# A minibinder against a MerR DNA-binding protein from Nitrobacteraceae

Target: MKSAIELVVAAYVDTNQLSALQDLKVHRETLAASVRNRMDFNFGVLLGQLDDDIREIEAGIRRLRASMEARPAVES

Starting binder: MKRKEFKEYLDSLIESLESDKDLSPATILLLTAAYDLSHMLSHGIPLEIILKVLESFADEFSETFPDDDSDETSSPLKKFRKLADFLYDLIKND

Predicted complex (target, then binder):
């Protein structure tokens, strides 16, 4: 079963939207930085989930960049 | 018109959540969902895919915060329900 972030990443990879994936990564990194700065109890679970989301987004970016290298003229 | 109303609702929700400096972990998860839905809508992702993403966020929310009580009028679970209702209506009018 695919998680929410896997579905989002697949949608942007399937539509060749690299800048959209980069936007998502920045948004998650900003939230994770904000959580680390606050360090209230119970944010550890959320921080783990944000970090996992970032890893999924980064994997999507790598897949899309690899696809672009195989077809550099592209996505016409 | 209804796409515009949904986008405005999402963007208003995002602004409201970002203005609060003391967000709970559950509310930050709602913020991630709202951001992603608004972002996908702006990037031409089909509504049916956006609905699947919302449903998956809602399931993940319920699994992560099973004790987060829907009694509270501003609860993140109520916000997920409102988003789903709006998106279902938008798709049916498509």
């Amino acid at each position: 079963m695919k998680s929410a972030i896997e579905l989002v990443v697949a949608a942007y990879v399937d539509t060749n939207q690299l800048s959209a994936l980069q936007d998502l990564k920045v948004h998650r990194e900003t939230l994770a930085a904000s959580v680390r700065n606050r360090m209230d109890f119970n944010f550890g679970v959320l921080l783990g989930q944000l970090d996992d989301d970032i890893r999924e987004i980064e994997a999507g970016i790598r897949r899309l960049r690899a696809s672009m290298e195989a077809r550099p003229a592209v996505e016409s | 018109m209804k796409r515009k109303e949904f986008k405005e609702y999402l963007d208003s929700l995002i602004e409201s959540l970002e203005s609060d400096k003391d967000l709970s972990p559950a509310t930050i998860l709602l913020l991630t969902a709202a951001y992603d839905l608004s972002h996908m809508l702006s990037h031409g992702i089909p509504l049916e895919i956006i609905l699947k993403v919302l449903e998956s966020f809602a399931d993940e929310f319920s699994e992560t915060f099973p004790d987060d009580d829907s009694d509270e009028t501003s609860s993140p679970l109520k916000k997920f329900r409102k988003l789903a209702d709006f998106l279902y209506d938008l798709i049916k009018n498509d």

All structures and binding effects described here were computed, and none was measured.

## The binder's second helix and the loop before it

The first variant, Asp22→Glu + Leu23→His + Pro25→Leu + Asp36→Gly, seemed in the prediction to hurt binding. Binder Asp36 had formed a salt bridge with target Arg28, which glycine could not replace. Pro25 had rested on target Phe43 and Leu46, whereas leucine kept only Leu46. His23 gained a backbone hydrogen bond to target Arg38, but that apparently did not make up for the losses. The starting design remained the parent.

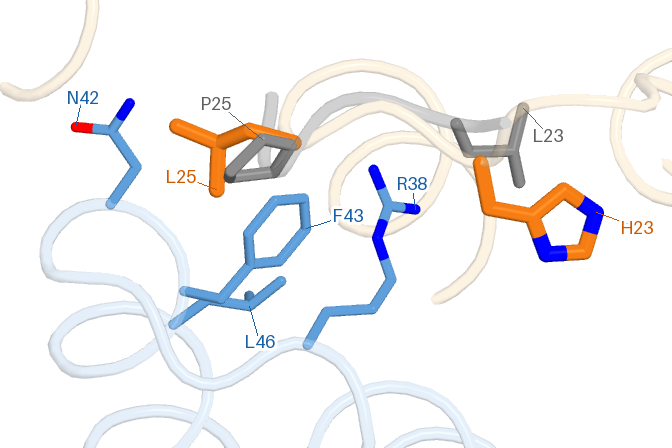
Pro25→Leu and Leu23→His near target Arg38, Phe43 and Leu46, with old side chains in gray, new ones in orange and target residues in blue. These views use one predicted model apiece and draw its polar contacts as dashes; some don't hold up in repeat predictions, and the text doesn't count them.

Modelling placed Asp36→Tyr + His39→Val + His43→Trp + Lys52→Tyr far below the parent. No reliable bound arrangement emerged, so only the old contacts can be read. Besides the Asp36 salt bridge, the variant gave up His39, which hydrogen-bonded to target Tyr12 and Asp23, and His43, which lay against target Tyr12, Gln17 and Ala20. Removing so much polar complementarity at once was probably too disruptive.

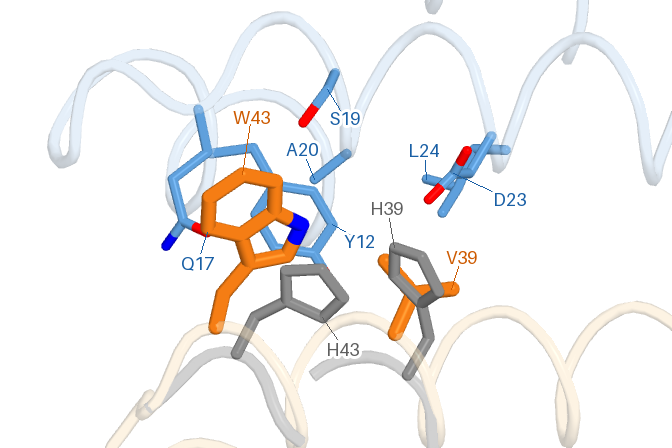
His43→Trp and His39→Val laid onto the parent's pose, beside target Tyr12, Gln17, Ala20 and Asp23.

According to the prediction, Pro25→His + His39→Trp bound worse than the parent. His25 found a hydrogen bond to target Gln49 but left Phe43. Trp39 lay against target Asp23, Leu24 and His27 without any of the histidine's hydrogen bonds, and binder Met40 lost its packing against target Tyr12. The larger ring seemed a poor substitute for one that could bridge two polar partners, though either replacement could have been responsible.

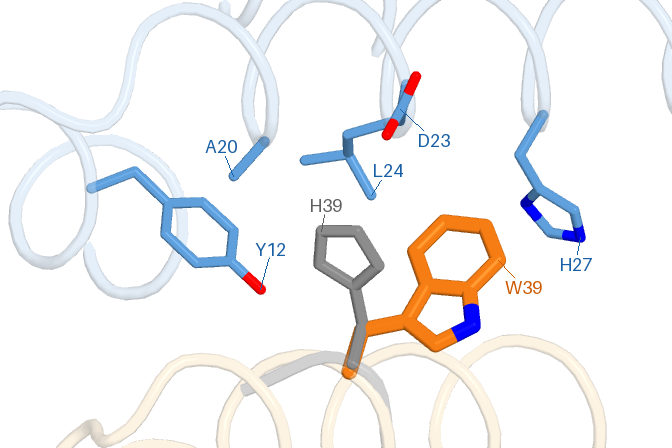
His39→Trp among target Tyr12, Asp23, Leu24 and His27.

## The third helix and the target's N-terminal end

Next to the parent, Phe57→His + Asp59→Arg was predicted to bind better. His57 sat on target Ala4 as the phenylalanine had, while Arg59 reached target Met1 from a position that had made no lasting contact. Elsewhere, binder Leu29 settled on target Leu46 and Asp36 on target Val8. The longer side chain at 59 may have extended the interface, although the two replacements were not tested separately. This variant became the parent.

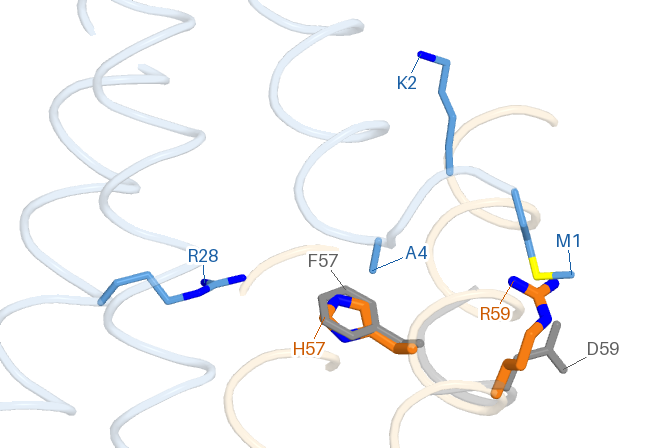
Phe57→His and Asp59→Arg with target Met1, Lys2 and Ala4.

The Leu23→Pro + Ile49→Arg variant was expected to bind about as well as the parent. Arg49 packed against target Ala11, which isoleucine had only grazed, and formed a salt bridge with target Asp14. Pro23 lost the leucine's backbone hydrogen bond to target Arg38, while binder Asp22 paired with that arginine. Gains and losses may have cancelled, or these peripheral charge pairs may have been worth little in water. Neither replacement was kept.

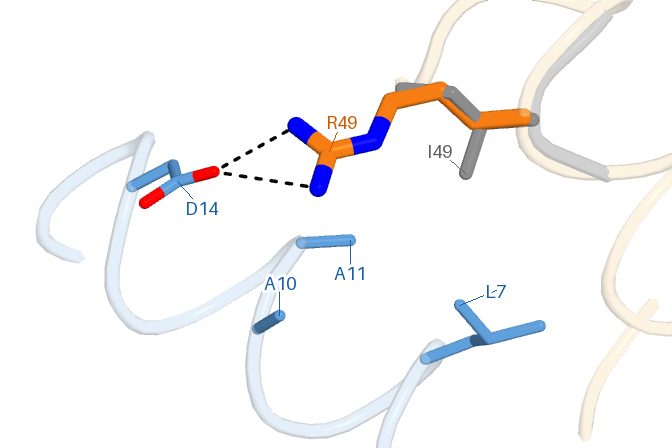
Ile49→Arg beside target Ala11 and Asp14.

## The loop facing target Arg38 to Phe43

With Lys21→Phe + Asp22→Ser + Ser24→Ala + Pro25→Val, predicted binding suffered badly. Phe21 made new contacts with target Asn42 and Phe43, but Val25 held only Phe43, where proline had also touched Leu46. Binder Leu23 lost its backbone bond to target Arg38, and Leu29 came off target Leu46. Proline restricts the backbone and serine often caps a helix, so replacing both may have unsettled the entry into the second helix.

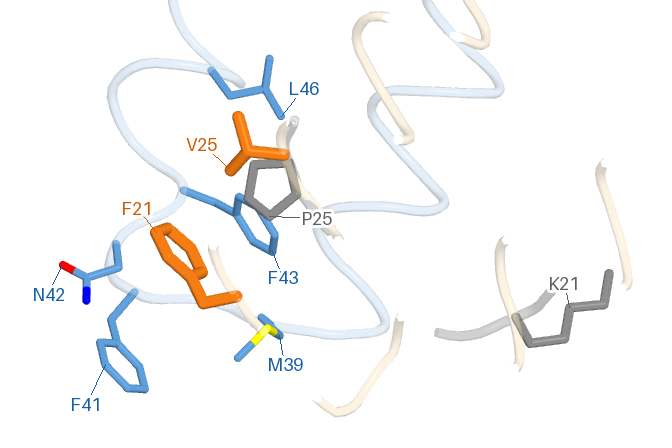
Pro25→Val and Lys21→Phe near target Phe41, Asn42, Phe43 and Leu46.

Lys21→Ile + Ser24→Asp + His43→Arg + Arg59→Phe seemed not to matter for computed binding, and the parent stayed. Asp24 met target Phe41. Arg43 kept the histidine's contacts and added a hydrogen bond to target Ser19 and a salt bridge to target Asp23, though binder His39 lost its backbone bond to Tyr12. Phe59 lay on target Met1 as arginine had, suggesting that reach counted for more than positive charge there.

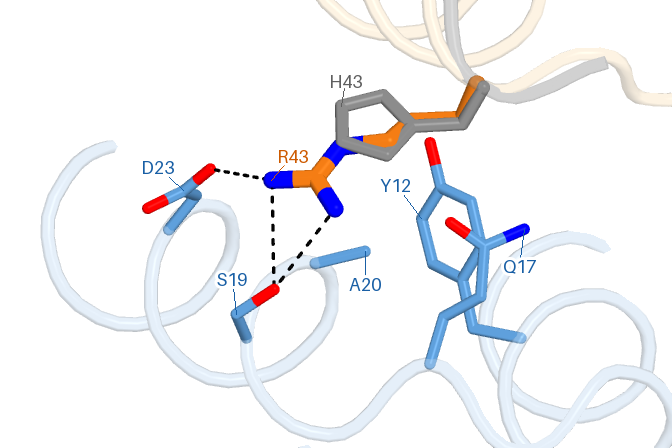
His43→Arg with target Tyr12, Gln17, Ser19, Ala20 and Asp23.

## Along the faces of the two helices

The calculation put Met1→Ser + Thr32→Ile + Ala33→Gly + Ser56→Ala above the parent. Thr32 had only skirted several target side chains, whereas Ile32 packed against target Leu31, a sensible partner for a branched hydrocarbon. Ala56 stayed on target Ala4 while giving up the serine's hydrogen bond to the backbone of target Lys2. Binder positions 1 and 33 made no lasting contact before or after, but the loop gained a hold on target Arg38 and Phe41 through Asp22 and Ser24. Better nonpolar packing is a plausible explanation, though no single replacement can be credited. All four were carried into the new parent.

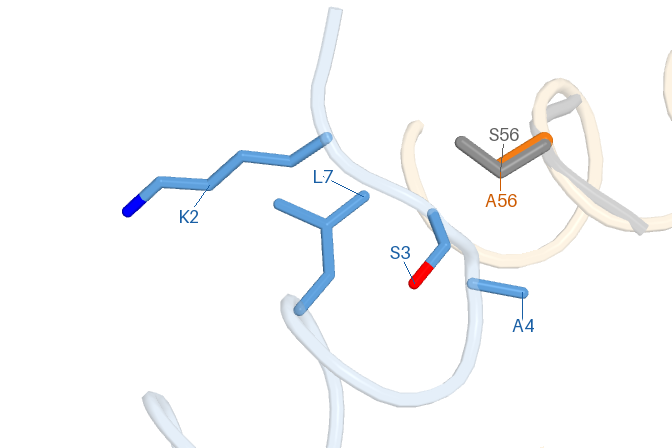
Ser56→Ala beside target Lys2, Ser3, Ala4 and Leu7.

By the prediction, Leu29→Phe + Tyr35→Ala bound much as the parent did. Phe29 only brushed target Leu46, on which leucine had packed, and Ala35 gave up the tyrosine's packing against target Leu24 and His27. The contacts do not explain why this cost so little, but neither side chain appeared essential. The parent was retained.

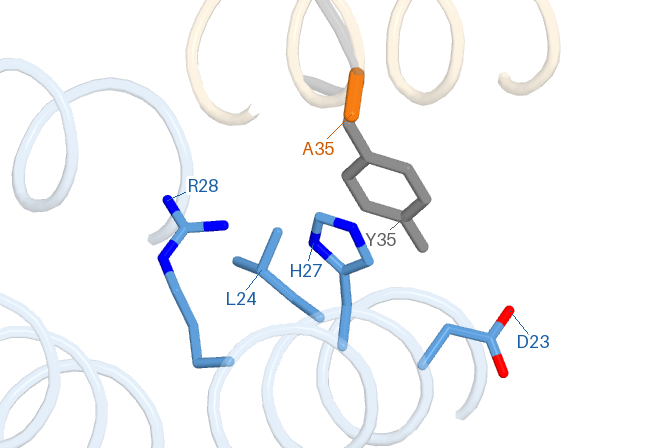
Tyr35→Ala opposite target Leu24 and His27.

Compared with the parent, Asp22→Ile + Leu29→Gln + Ala56→Leu + His57→Met was modelled as a weaker binder. Ile22 touched target Phe41 but lost the backbone bond to Arg38, and Gln29 all but left target Leu46. Leu56 still met target Ala4, while Met57 hardly did. The extra bulk at 56 may have been awkward where the helices approach closely, but the loop change could equally have contributed.

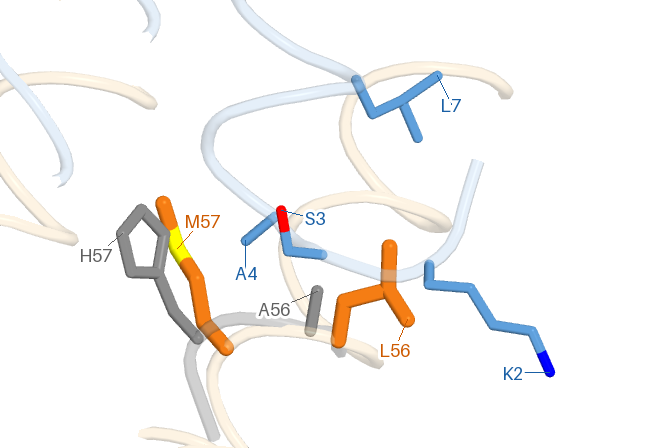
Ala56→Leu and His57→Met near target Ser3, Ala4 and Leu7.

The Leu29→Trp + Tyr35→Phe variant was likely, on the model, to match the parent, and was not adopted. Trp29 covered target Gln49 as well as Leu46, while binder Thr64 lost its hydrogen bond to that glutamine. Phe35 reproduced the tyrosine's packing on target Leu24 and His27, so the hydroxyl looked dispensable.

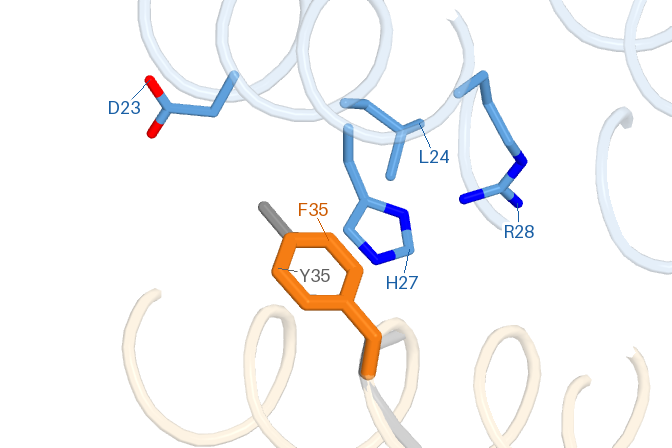
Tyr35→Phe against target Leu24 and His27.

As for Leu29→Ser + His43→Met, predicted binding was essentially unaffected, and the parent stood. Ser29 scarcely reached target Leu46. Met43 kept the packing on target Tyr12 and Ala20 and the backbone bond to Gln17, although binder His39 lost its backbone bond to Tyr12. Position 43 seemed able to manage with a flexible side chain covering the same patch.

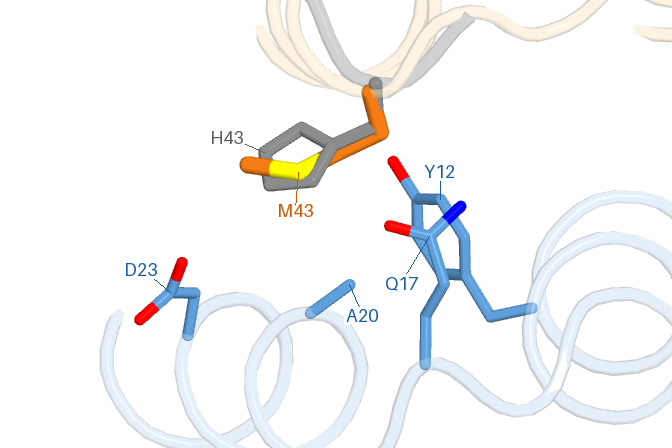
His43→Met with target Tyr12, Gln17 and Ala20.

Asp22→Glu + Leu23→Arg + Tyr35→Phe + Ile49→Lys likewise appeared to make no difference to modelled binding and was set aside. Glu22 and Arg23 both kept their backbone bonds to target Arg38, even though Arg23 brought a like charge close to it. Such bonds can survive a change of side chain, which may account for the tolerance. Phe35 again packed as tyrosine had, and Lys49 only grazed target Asp14.

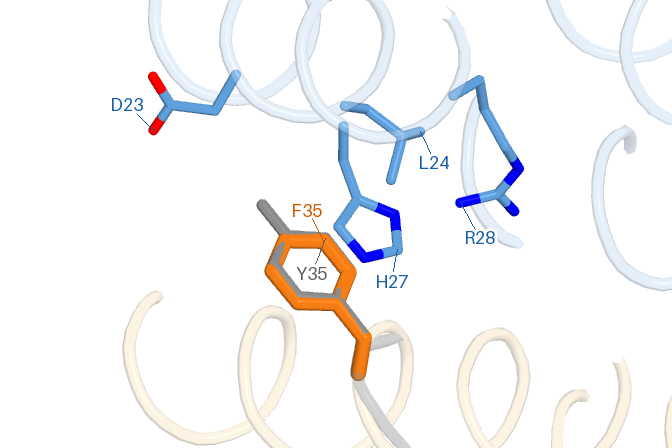
Tyr35→Phe with target Asp23, Leu24, His27 and Arg28.

The prediction set Leu29→Arg + Val53→Ile below the parent. Arg29 abandoned target Leu46 and made only glancing contact with Gln49, while Ile53 packed on target Leu7 and Val8 just as valine had. Since serine had been tolerated at 29, lost packing alone is an unconvincing explanation. A charge beside this nonpolar patch, or crowding from the extra methyl at 53, may have been the cause.

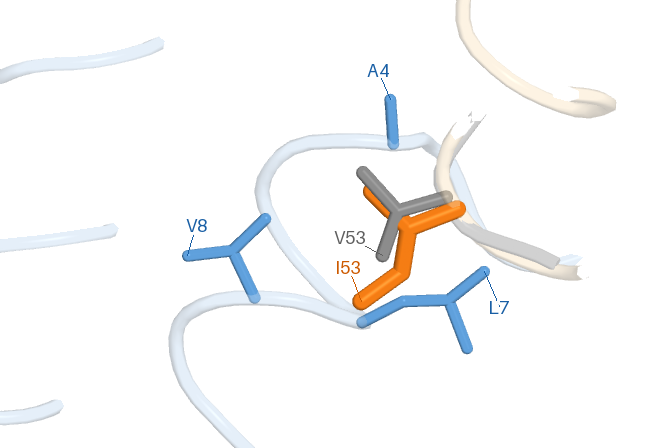
Val53→Ile against target Ala4, Leu7 and Val8.

## From the loop to the target's Arg28

According to the model, Lys21→Gln + Pro25→Ile bound less well than the parent. Lys21 had made only marginal contact with target Arg38, and glutamine made none that lasted. Ile25 lay on target Asn42 and Phe43, where proline had lain on Phe41 and Phe43. Binder Asp22 and Leu23 both lost their backbone bonds to Arg38, consistent with the proline helping to position the loop.

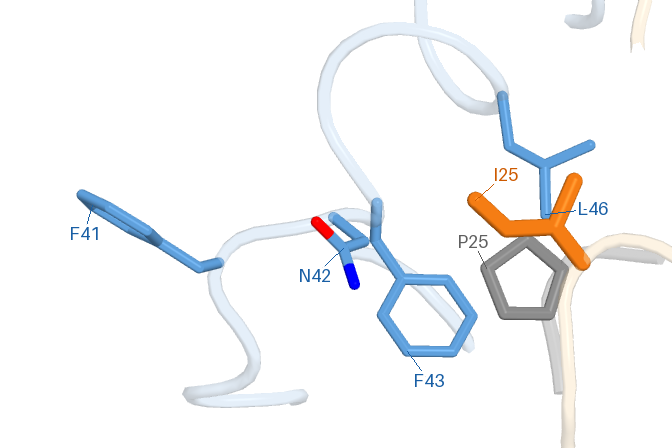
Pro25→Ile near target Phe41, Asn42 and Phe43.

Beside the parent, Ile32→Leu + Asp36→Leu was predicted to bind far worse. Both leucines touched more of the target, Leu32 reaching Arg28, Leu31 and Leu50, and Leu36 reaching Val8, Leu24 and Arg28. But the salt bridge was gone, and the binder loop lost contacts with target Arg38 and Phe41. Surrounding the charged Arg28 with hydrocarbon while removing its partner probably outweighed the extra packing.

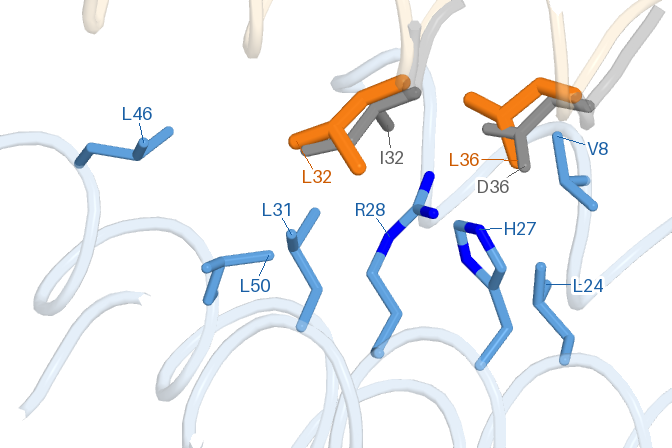
Ile32→Leu and Asp36→Leu around target Val8, Leu24, Arg28, Leu31 and Leu50.

The Pro25→Gln + Asp36→Glu + His43→Arg + Thr64→Phe variant was expected to bind much less avidly than the parent. Glu36 preserved the salt bridge with target Arg28, and Arg43 made the same contacts as when it had been tolerated earlier. Phe64 traded the threonine's hydrogen bond to target Gln49 for packing on Val45. Gln25 shifted from target Phe41 to Leu46, and binder Asp22 and Ser24 lost their hold on target Arg38 and Phe41. Loss of the proline was again a suspect, though the changes at 36 and 64 could not be excluded.

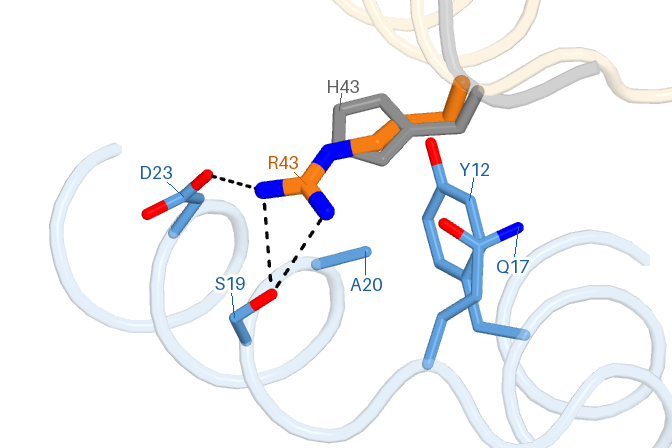
His43→Arg beside target Tyr12, Gln17, Ser19 and Asp23.

## The interface as a whole

The best design carried Met1→Ser + Thr32→Ile + Ala33→Gly + Ser56→Ala + Phe57→His + Asp59→Arg. It was predicted to bind far better than the starting design, with a confidently modelled interface.

Final binder: SKRKEFKEYLDSLIESLESDKDLSPATILLLIGAYDLSHMLSHGIPLEIILKVLEAHAREFSETFPDDDSDETSSPLKKFRKLADFLYDLIKND

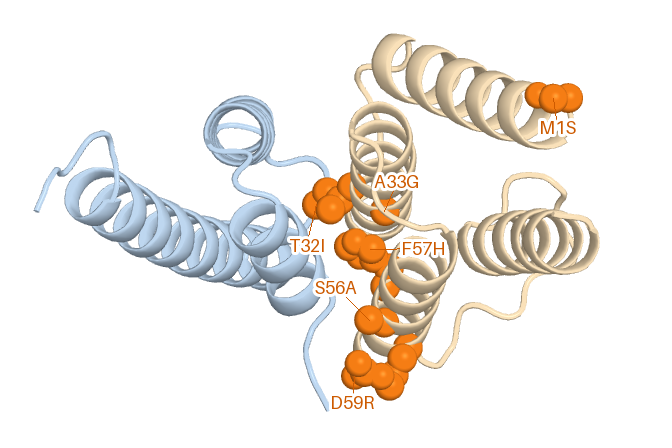
The final complex, with the target in pale blue, the binder in pale orange and side chains that differ from the start as orange spheres.

The predictions favored a binder with a few well-placed polar groups amid compact nonpolar packing. At the centre, that meant a short acid at binder position 36 for target Arg28, and histidine at 39 for target Tyr12 and Asp23. Proline at 25 suited the target's Phe41 and Phe43, with the preceding backbone bonded to Arg38. Every variant that replaced Pro25, Asp36 or His39 fared worse, although each also carried other changes.

Around these, the favored design put isoleucine at 32 against target Leu31, and nonpolar Met40, Ile45 and Val53 along the target helix from Leu7 to Tyr12. Toward the target's N-terminus, it had a small residue at 56 and histidine at 57 beside Ala4, and a long side chain at 59 reaching Met1. Binder positions 23, 35, 43 and 49 were more forgiving, as was 29 apart from doubts over glutamine and arginine.

The predictions argued against leaving target Arg28 without a counter-charge, trading the hydrogen bonds of His39 for bulk, or disturbing the proline at the start of the second helix. Extra contacts or salt bridges at the rim were not enough to improve predicted binding.